The target is a PX domain-containing protein from Rhabditida, and the sequence used here may be only one domain of it. PX domains are best known for binding phosphoinositide lipids in membranes. The binder is a minibinder, a single small protein of 71 residues. Everything said here about structure, and about how well any design binds, was computed rather than measured in a laboratory.

Target sequence: MFSAIDKCILQVYLIKVCIDAYTWTVERRYREFEAFDLKRFEDRKKSFLPPKKLVGNMDPEFLNERRIELEKYIRAVVELDLWLQKKRKRYSLPMLIARFLDFHEYVS

Starting binder sequence: EKIDINSLSKEERKKVLKESFKKLFKIMDKYDKLGKPPPGYRFAGKDENGNYIFVSKDSETEEELLKRLKQ

Predicted complex (target, then binder):
Amino acid sequence: MFSAIDKCILQVYLIKVCIDAYTWTVERRYREFEAFDLKRFEDRKKSFLPPKKLVGNMDPEFLNERRIELEKYIRAVVELDLWLQKKRKRYSLPMLIARFLDFHEYVS
Amino acid sequence: EKIDINSLSKEERKKVLKESFKKLFKIMDKYDKLGKPPPGYRFAGKDENGNYIFVSKDSETEEELLKRLKQ
């Protein structure tokens, strides 16, 4: 299972989720990554969410760097949660990350 | 080519995703015991509990990916 962020338009990130033969797309803003991160990492020292950057201009190079950083973040969290679930002998994603990735039937 | 999951009925989505996760976890368990990444994956480190973390390779070649990670 893997996720990729294909595009950033107006600070909205398109996350392409792929598992086996199946795929779908989720739209998330940076503030939605923040909300997820606060719930997922109650111990704030364990969070590795890239920090919010104060950029007033829409510098393409900066936007691409932030996209890459957020892609690495969400890939790592997904794979961490998959490995934790395997250790717990629970063969599914936890509800929090599953909702963030629109795992259940969101009509977009 | 991948299938858009939203083209399936609600019941079909549940069934195929459950089967896909079973397959995924069987593969993860196999390669965890072998201490090697599955085909198409690379070693990305360990979590705080010492479990191996494997990440999928992008569409990039292995050489390009490794070059980027070394920067």
């Amino acid at each position: 299972m893997f996720s990729a962020i294909d595009k950033c338009i107006l600070q909205v990130y398109l996350i392409k989720v792929c598992i086996d033969a199946y795929t779908w797309t989720v739209e998330r803003r940076y503030r939605e990554f923040e909300a997820f991160d606060l719930k997922r990492f109650e111990d704030r020292k364990k969070s590795f969410l890239p920090p919010k950057k104060l950029v007033g201009n829409m510098d393409p190079e900066f936007l691409n760097e932030r996209r890459i950083e957020l892609e690495k973040y969400i890939r790592a969290v997904v794979e961490l949660d998959l490995w934790l679930q395997k250790k717990r002998k629970r063969y599914s994603l936890p509800m929090l990350i599953a909702r963030f990735l629109d795992f259940h039937e969101y009509v977009s | 080519e991948k299938i858009d999951i939203n083209s399936l009925s609600k019941e079909e989505r549940k069934k195929v995703l459950k089967e896909s996760f079973k397959k995924l976890f069987k593969i993860m368990d196999k390669y965890d015991k072998l201490g090697k990444p599955p085909p198409g994956y690379r070693f990305a480190g360990k979590d705080e509990n010492g479990n191996y973390i494997f990440v999928s390779k992008d569409s990039e070649t292995e050489e390009e990916l490794l070059k980027r990670l070394k920067q």

The starting design sat against a mostly nonpolar surface with charged residues around it. One part of that surface was a target strand and the loop beside it, I19 to W24, where D20 supplied a negative charge and Y22 and W24 supplied aromatic rings. Another was a target helix offering E79, L82, W83 and K86. Loop residues Y91, S92, L93 and F103 completed the site. The binder met it with three elements. Its N-terminal loop ran along the target strand, with I3 and I5 forming backbone hydrogen bonds to A21 and T23. Its first helix laid V16, L17, F21, L24, F25 and M28 over the nonpolar surface. Its second strand, through F54, V55 and S56, reached W83 and E79. Each step below changed the best design so far, which was at first this starting design.

The first step was D29S, in the binder's first helix. Once this mutation was made, the binder was predicted to grip the target about as tightly as the starting design did. D29 had formed a salt bridge with the target's K86, and the shorter, uncharged S29 hardly reached that lysine. Binder residue D32 also paired with K86 in the starting design, which may be why losing one acid cost so little. The starting design remained the best so far.

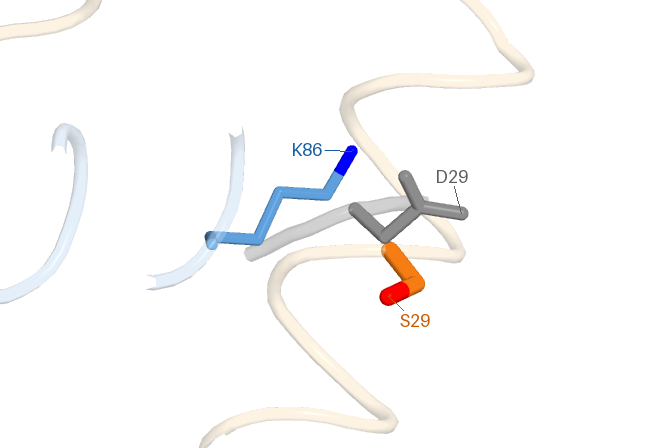
D29S in close-up, with the old side chain in gray, the new one in orange and the target's K86 in blue. Here and below, any dashes link polar atoms that lie close in one sampled model; the discussion ignores those that don't recur across predictions.

The next step was F25E, one helical turn before D29. In the F25E variant, recognition of the target was predicted to be far poorer than in the best design so far. F25 had lain against L82, K86, Y91 and S92 of the target. The variant's placement could not be predicted with confidence, so its new contacts are unknown. A charged side chain probably could not replace the nonpolar packing of the phenyl ring, even with K86 nearby. F25 was kept.

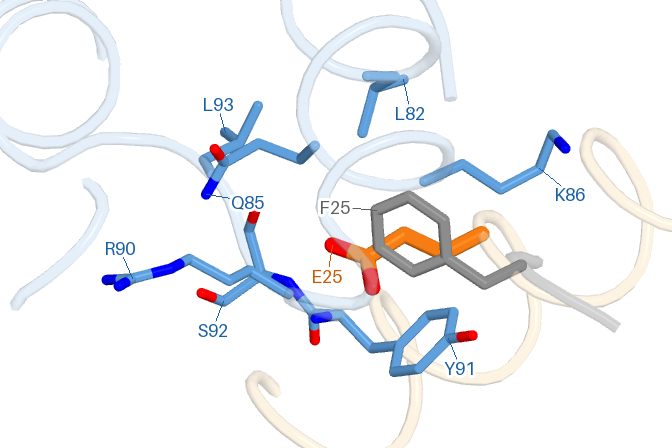
F25E in close-up, the variant laid onto the earlier design's pose, with target residues L82, Q85, K86, R90, Y91, S92 and L93.

M28S changed another residue of the first helix. Following M28S, the binder was predicted to bind the target much more weakly. M28 had covered L82, W83 and the K86 side chain, and no trustworthy arrangement was predicted with S28. Serine is small and polar, so it likely left the nonpolar surface around L82 and W83 poorly covered. M28 stayed in place.

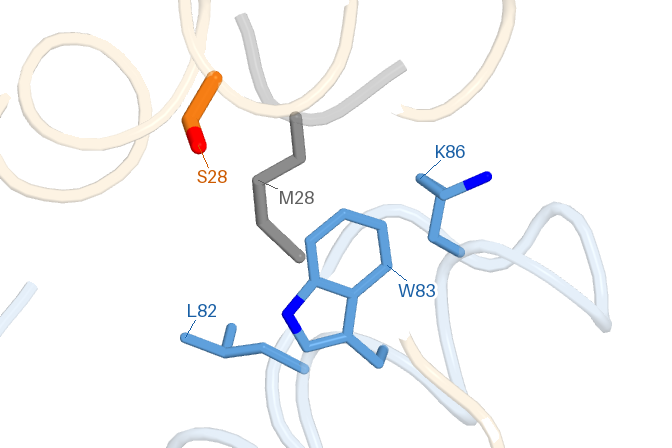
M28S in close-up, the variant laid onto the earlier design's pose, with target residues L82, W83 and K86.

The following step combined K2R + K23Y + N51Q + V55Q, spread over the N-terminal loop, the first helix and the second strand. Carrying these four, the binder formed an interaction with the target predicted to be weaker than that of the best design so far. K2 had hydrogen-bonded to the backbone of D20 and rested on A21 and T23, K23 had formed a salt bridge with D20, and V55 had packed against E79. N51 had made only slight contact with K87. The complex could not be modelled reliably, so the new contacts are unknown. Loss of the K23 charge opposite D20 is one plausible cause, but the four mutations cannot be separated. None was carried forward.

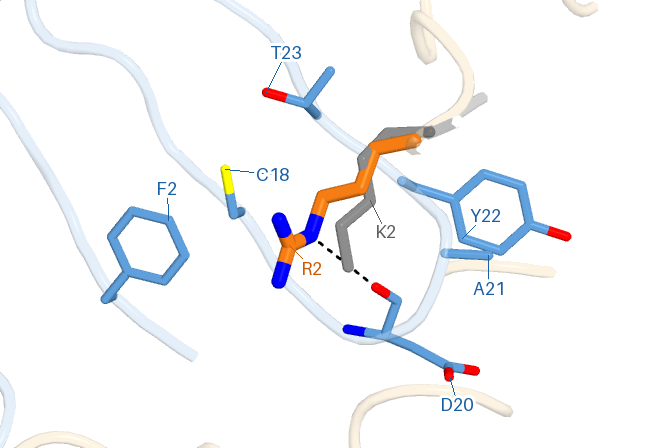
K2R in close-up, with target residues F2, C18, D20, A21, Y22 and T23.

Another combination came next: K2I + K10S + L17T + D58S. As far as binding the target went, this set was predicted to be strongly detrimental. K2 again gave up its place beside D20, and L17, in the first helix, had packed on W24 and F103. K10 and D58 had made only marginal contact, with E105 and R75 respectively. The variant's contacts could not be read with any confidence. Both K2I, which removed a charge, and L17T, which shrank a nonpolar side chain, could have contributed, but the step did not show how much. All four original residues were retained.

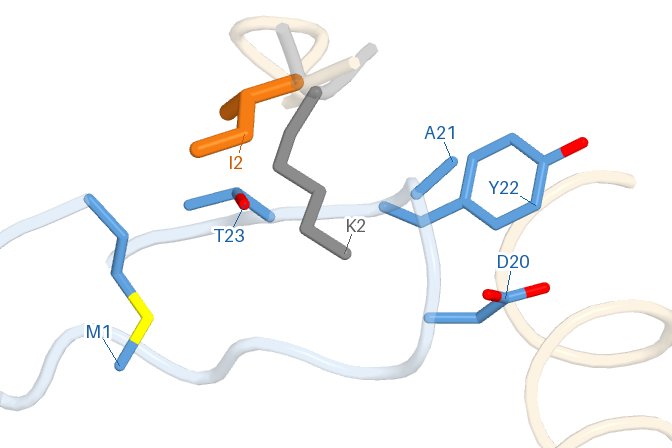
K2I in close-up, with target residues M1, D20, A21, Y22 and T23.

S20D placed an acid in the first helix. Once it was made, the binder was predicted to grip the target far more loosely than the best design so far did. The binder's S20 had hydrogen-bonded to the target's own D20 and packed on D20 and I19. No dependable pose was predicted for the variant. The likely problem was repulsion, since the mutation set a negative charge facing the target's negatively charged D20. The serine was restored.

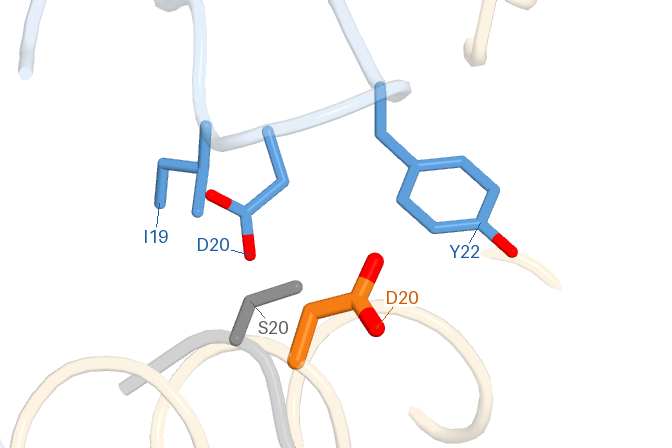
S20D in close-up, with target residues I19, D20 and Y22.

L17D was tried alone, at a position already changed within the second combination. In the L17D variant, recognition of the target was predicted to be far poorer than in the best design so far. L17 had packed on the aromatic residues W24 and F103. The prediction gave no reliable position for D17, but a charged group was probably ill suited to such nonpolar surroundings. L17 was kept.

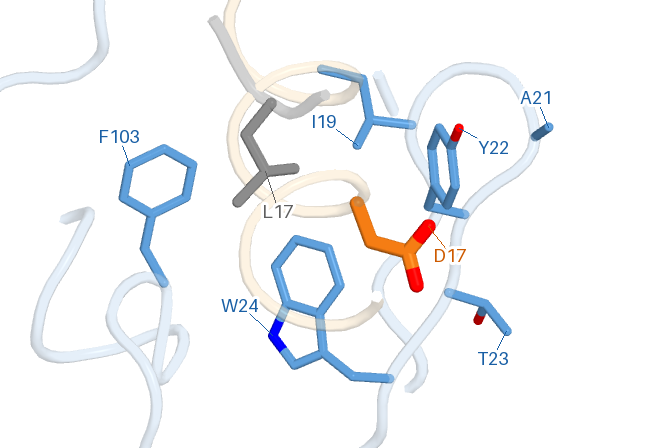
L17D in close-up, the variant laid onto the earlier design's pose, with target residues I19, A21, Y22, T23, W24 and F103.

K57E lay in the loop just after the second strand. Following K57E, the binder was predicted to bind the target more weakly. Neither K57 nor E57 held a steady contact with the target. The change appeared next door, where S56 lost the hydrogen bond from its backbone to the target's E79, while L69 in the second helix gained packing on F48. A new negative charge close to the acidic E79 may have disturbed this edge. K57 was kept.

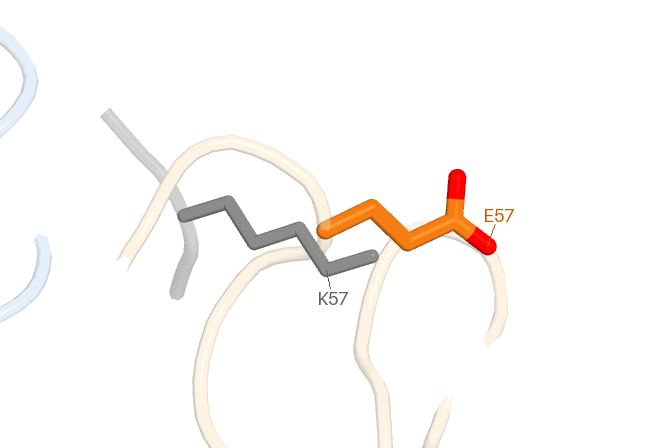
K57E in close-up, the old binder laid onto the new pose, with no target residue close enough to be drawn.

The next step combined V55I + E60Q + L65M + R68D, covering the second strand, the loop after it and the second helix. Carrying these four, the binder formed an interaction with the target predicted to be stronger than that of the starting design. I55 still packed on E79, and Q60 came only marginally near K72 and A76. L65 had held no steady contact, whereas M65 packed on F48, K72, Y73 and A76. R68 and D68 both stayed clear of the target. Elsewhere, D47 and I53 gained packing on W83, and S59 on E79, while L17 lost F103, M28 lost W83 and D29 lost its salt bridge with K86. The new nonpolar contacts of M65 may have helped, but the credit cannot be divided among the four. All were carried forward in the new best design so far.

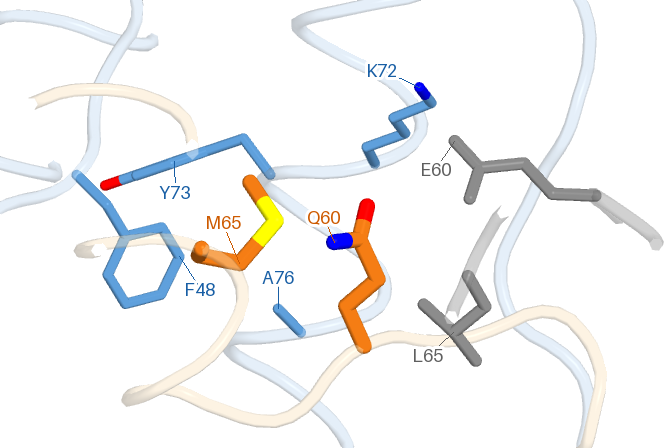
L65M and E60Q in close-up, the old binder laid onto the new pose, with target residues F48, K72, Y73 and A76.

K2F + I5L + F21Y + M28E was made on that new design. As far as binding the target went, this combination was predicted to be strongly detrimental. K2 had held the D20 backbone, I5 had packed on Y22 and W24 and paired by backbone hydrogen bonds with T23, F21 had touched I19, L93, F103 and V107, and M28 had packed on K86. No convincing pose emerged for the variant. Losing the K2 charge beside D20, or adding polar groups at positions 21 and 28, could account for the drop, but the step did not isolate any of them. None was kept.

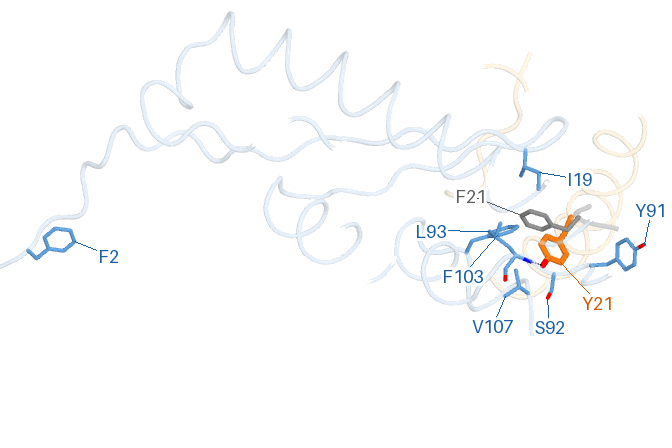
F21Y in close-up, with target residues F2, I19, Y91, S92, L93, F103 and V107.

M28F returned to position 28 alone. Once it was made, the binder was predicted to grip the target more tightly than the best design so far did. M28 had packed only on K86 in that design, while F28 packed on both W83 and K86. L17 also gained F103, K18 gained Y91 and F21 gained L82, though L17 lost W24 and contacts from R13 and K14 to Y106 disappeared. The large aromatic side chain probably suited the aromatic W83. M28F was carried forward.

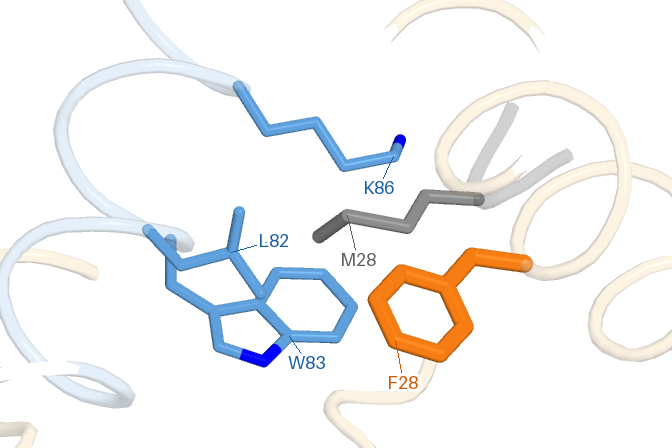
M28F in close-up, with target residues L82, W83 and K86.

L69D fell near the end of the second helix. In the L69D variant, recognition of the target was predicted to be far poorer than in the best design so far. L69 had packed on W83, L84 and K87, and D69 held no steady contact at all. K18 also lost Y91 and D29 lost its salt bridge with K86, while K14 gained Y106, L17 gained W24 and S20 gained I19. Swapping a nonpolar side chain for a charged one most likely cost the packing at this end of the helix. L69 was kept.

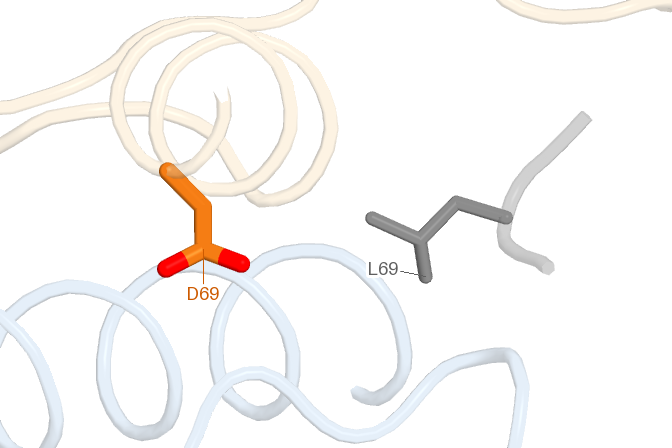
L69D in close-up, the old binder laid onto the new pose, with no target residue close enough to be drawn.

L17P put a proline inside the first helix. Following L17P, the binder was predicted to bind the target as strongly as before. L17 had packed on I19 and F103, and P17 packed on F103 and Y106, while L66 gained contact with F48. Proline often disturbs helices, but this one remained nonpolar, which may be why the aromatic contact survived. With no gain predicted, L17 was retained.

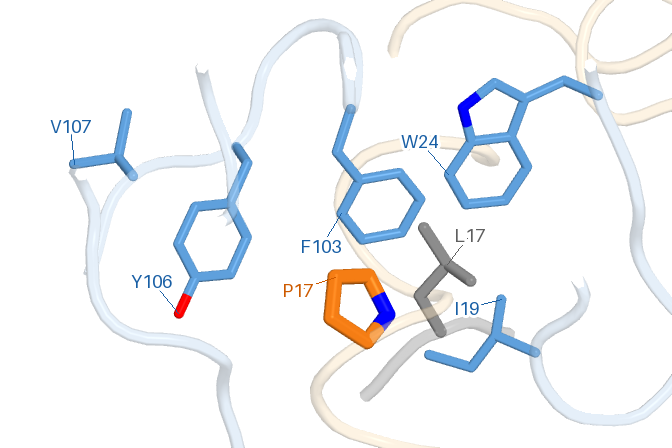
L17P in close-up, with target residues I19, W24, F103, Y106 and V107.

K2L tested the N-terminal loop position by itself. Carrying K2L, the binder formed an interaction with the target predicted to be far weaker than that of the best design so far. L2 still packed on A21 and T23 but lost the side chain's hydrogen bond to the D20 backbone. F28 also lost W83, K18 lost Y91, and F54 lost its backbone hydrogen bond to W83, against gains of S20 on I19 and a D32 salt bridge with K86. Leucine can neither hydrogen-bond through its side chain nor offer a positive charge near D20, which probably explains much of the loss. K2 was kept.

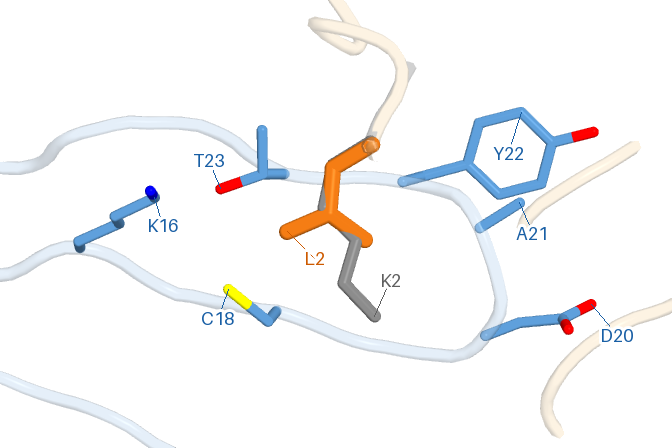
K2L in close-up, with target residues K16, C18, D20, A21, Y22 and T23.

F21L, in the middle of the first helix, replaced an aromatic ring with a smaller nonpolar side chain. As far as binding the target went, F21L was predicted to be beneficial. F21 had packed on L82, Y91, S92 and L93, and L21 kept only Y91 and S92. In the second helix, E62 gained L80 and L66 gained F48. The smaller side chain may have let the two helices settle better, but the contacts do not settle the matter. F21L was carried forward.

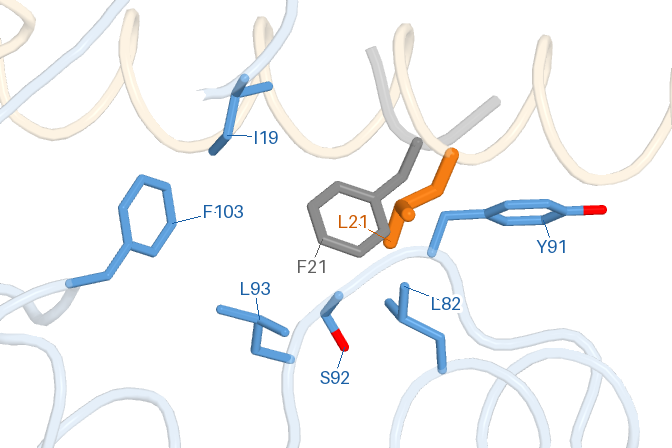
F21L in close-up, with target residues I19, L82, Y91, S92, L93 and F103.

D58E lengthened an acid in the loop before the second helix. Once it was made, the binder was predicted to grip the target far more loosely than the best design so far did. D58 had come only marginally near R75, and E58 did little more, near K72 and R75. Yet the whole pose shifted: S59 lost E79, and E62 lost F48 and L80, while N6 and R13 took up contacts with Y106. The charge was unchanged, so the extra length is the likelier cause, though the direct contacts do not show how. D58 was kept.

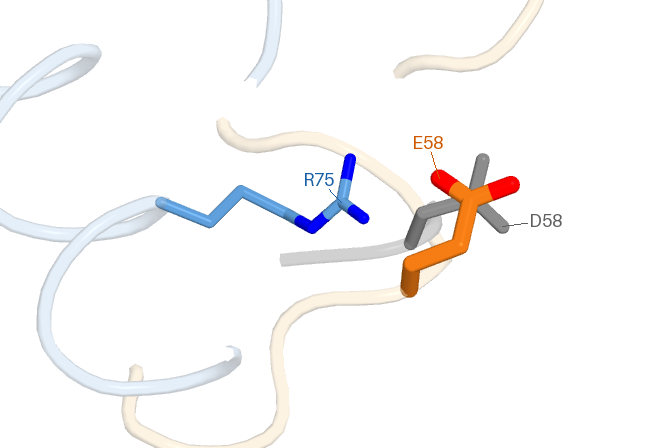
D58E in close-up, with target residue R75.

I3M changed a side chain in the N-terminal loop. In the I3M variant, recognition of the target was predicted to be equal to that of the best design so far. Both residues kept the backbone hydrogen bonds with A21 and T23 and packed on Y22, and K10 gained contact with V107. One nonpolar side chain probably served here as well as the other. I3 was retained.

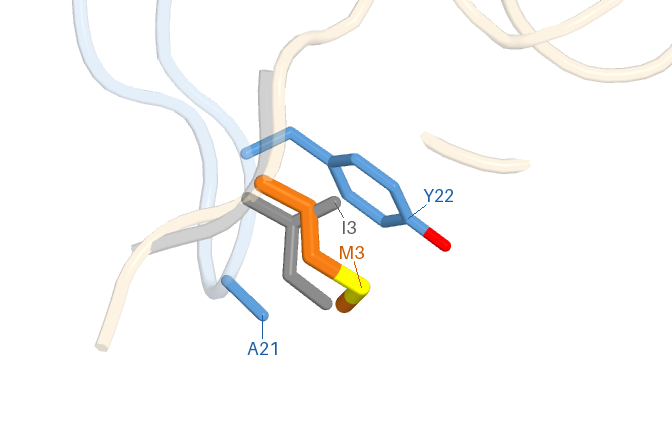
I3M in close-up, with target residues A21 and Y22.

V16W enlarged a small nonpolar side chain in the first helix. Following V16W, the binder was predicted to bind the target more weakly. V16 had packed on Y22 alone, whereas W16 packed on I19, Y22 and F103. More contact did not bring tighter predicted binding, and the contacts do not say why; tryptophan's bulk may have been hard to accommodate. V16 was kept.

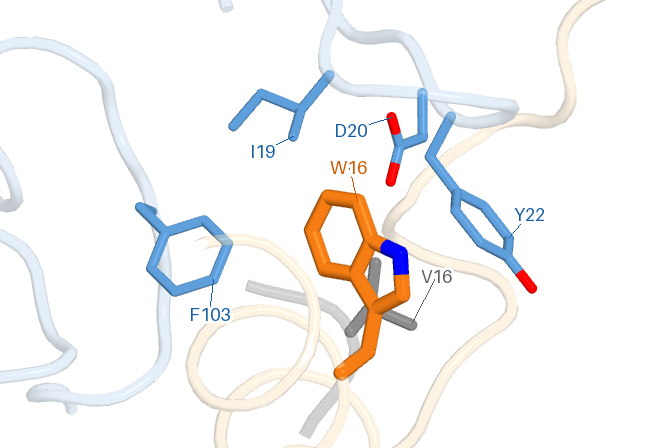
V16W in close-up, with target residues I19, D20, Y22 and F103.

The best design overall was therefore the one reached with F21L. It carried V55I, E60Q, L65M, R68D, M28F and F21L, and was predicted to bind far more strongly than the starting design.

Final binder sequence: EKIDINSLSKEERKKVLKESLKKLFKIFDKYDKLGKPPPGYRFAGKDENGNYIFISKDSQTEEEMLKDLKQ

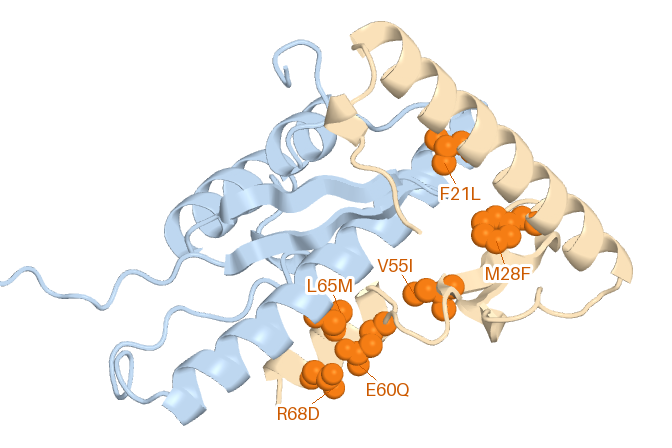
The whole final complex, with the target in pale blue, the binder in pale orange and the side chains that differ from the starting design as orange spheres.

Taken together, the predictions favored a binder whose N-terminal loop pairs with the target strand while its helices cover the nonpolar surface. In the loop, they favored lysine at position 2, where it bonded to the D20 backbone. K2L alone was costly, and every combination that replaced K2 did worse, including the one with arginine, though that result was confounded. Position 3 accepted isoleucine or methionine, since both kept the backbone pairing.

Along the first helix, the predictions favored a small nonpolar residue at 16 and a nonpolar one at 17, where leucine and proline did equally well and aspartate did badly. Serine suited position 20 better than an acid, because the target's D20 was already negative. Leucine was preferred to phenylalanine at 21, phenylalanine to glutamate at 25, and phenylalanine to methionine at 28, where serine was poor. The salt bridge from D29 to K86 looked dispensable, at least in the starting design.

At the far end of the site, isoleucine at 55 and methionine at 65 belonged to a helpful combination, so their separate value remains uncertain. Leucine at 69 was clearly preferred to aspartate. Loop residues with little direct contact still mattered, as K57E and D58E showed. The predictions therefore advised against acids beside D20 or within the nonpolar surface, against losing K2, and against assuming that a larger side chain with more contacts must bind better.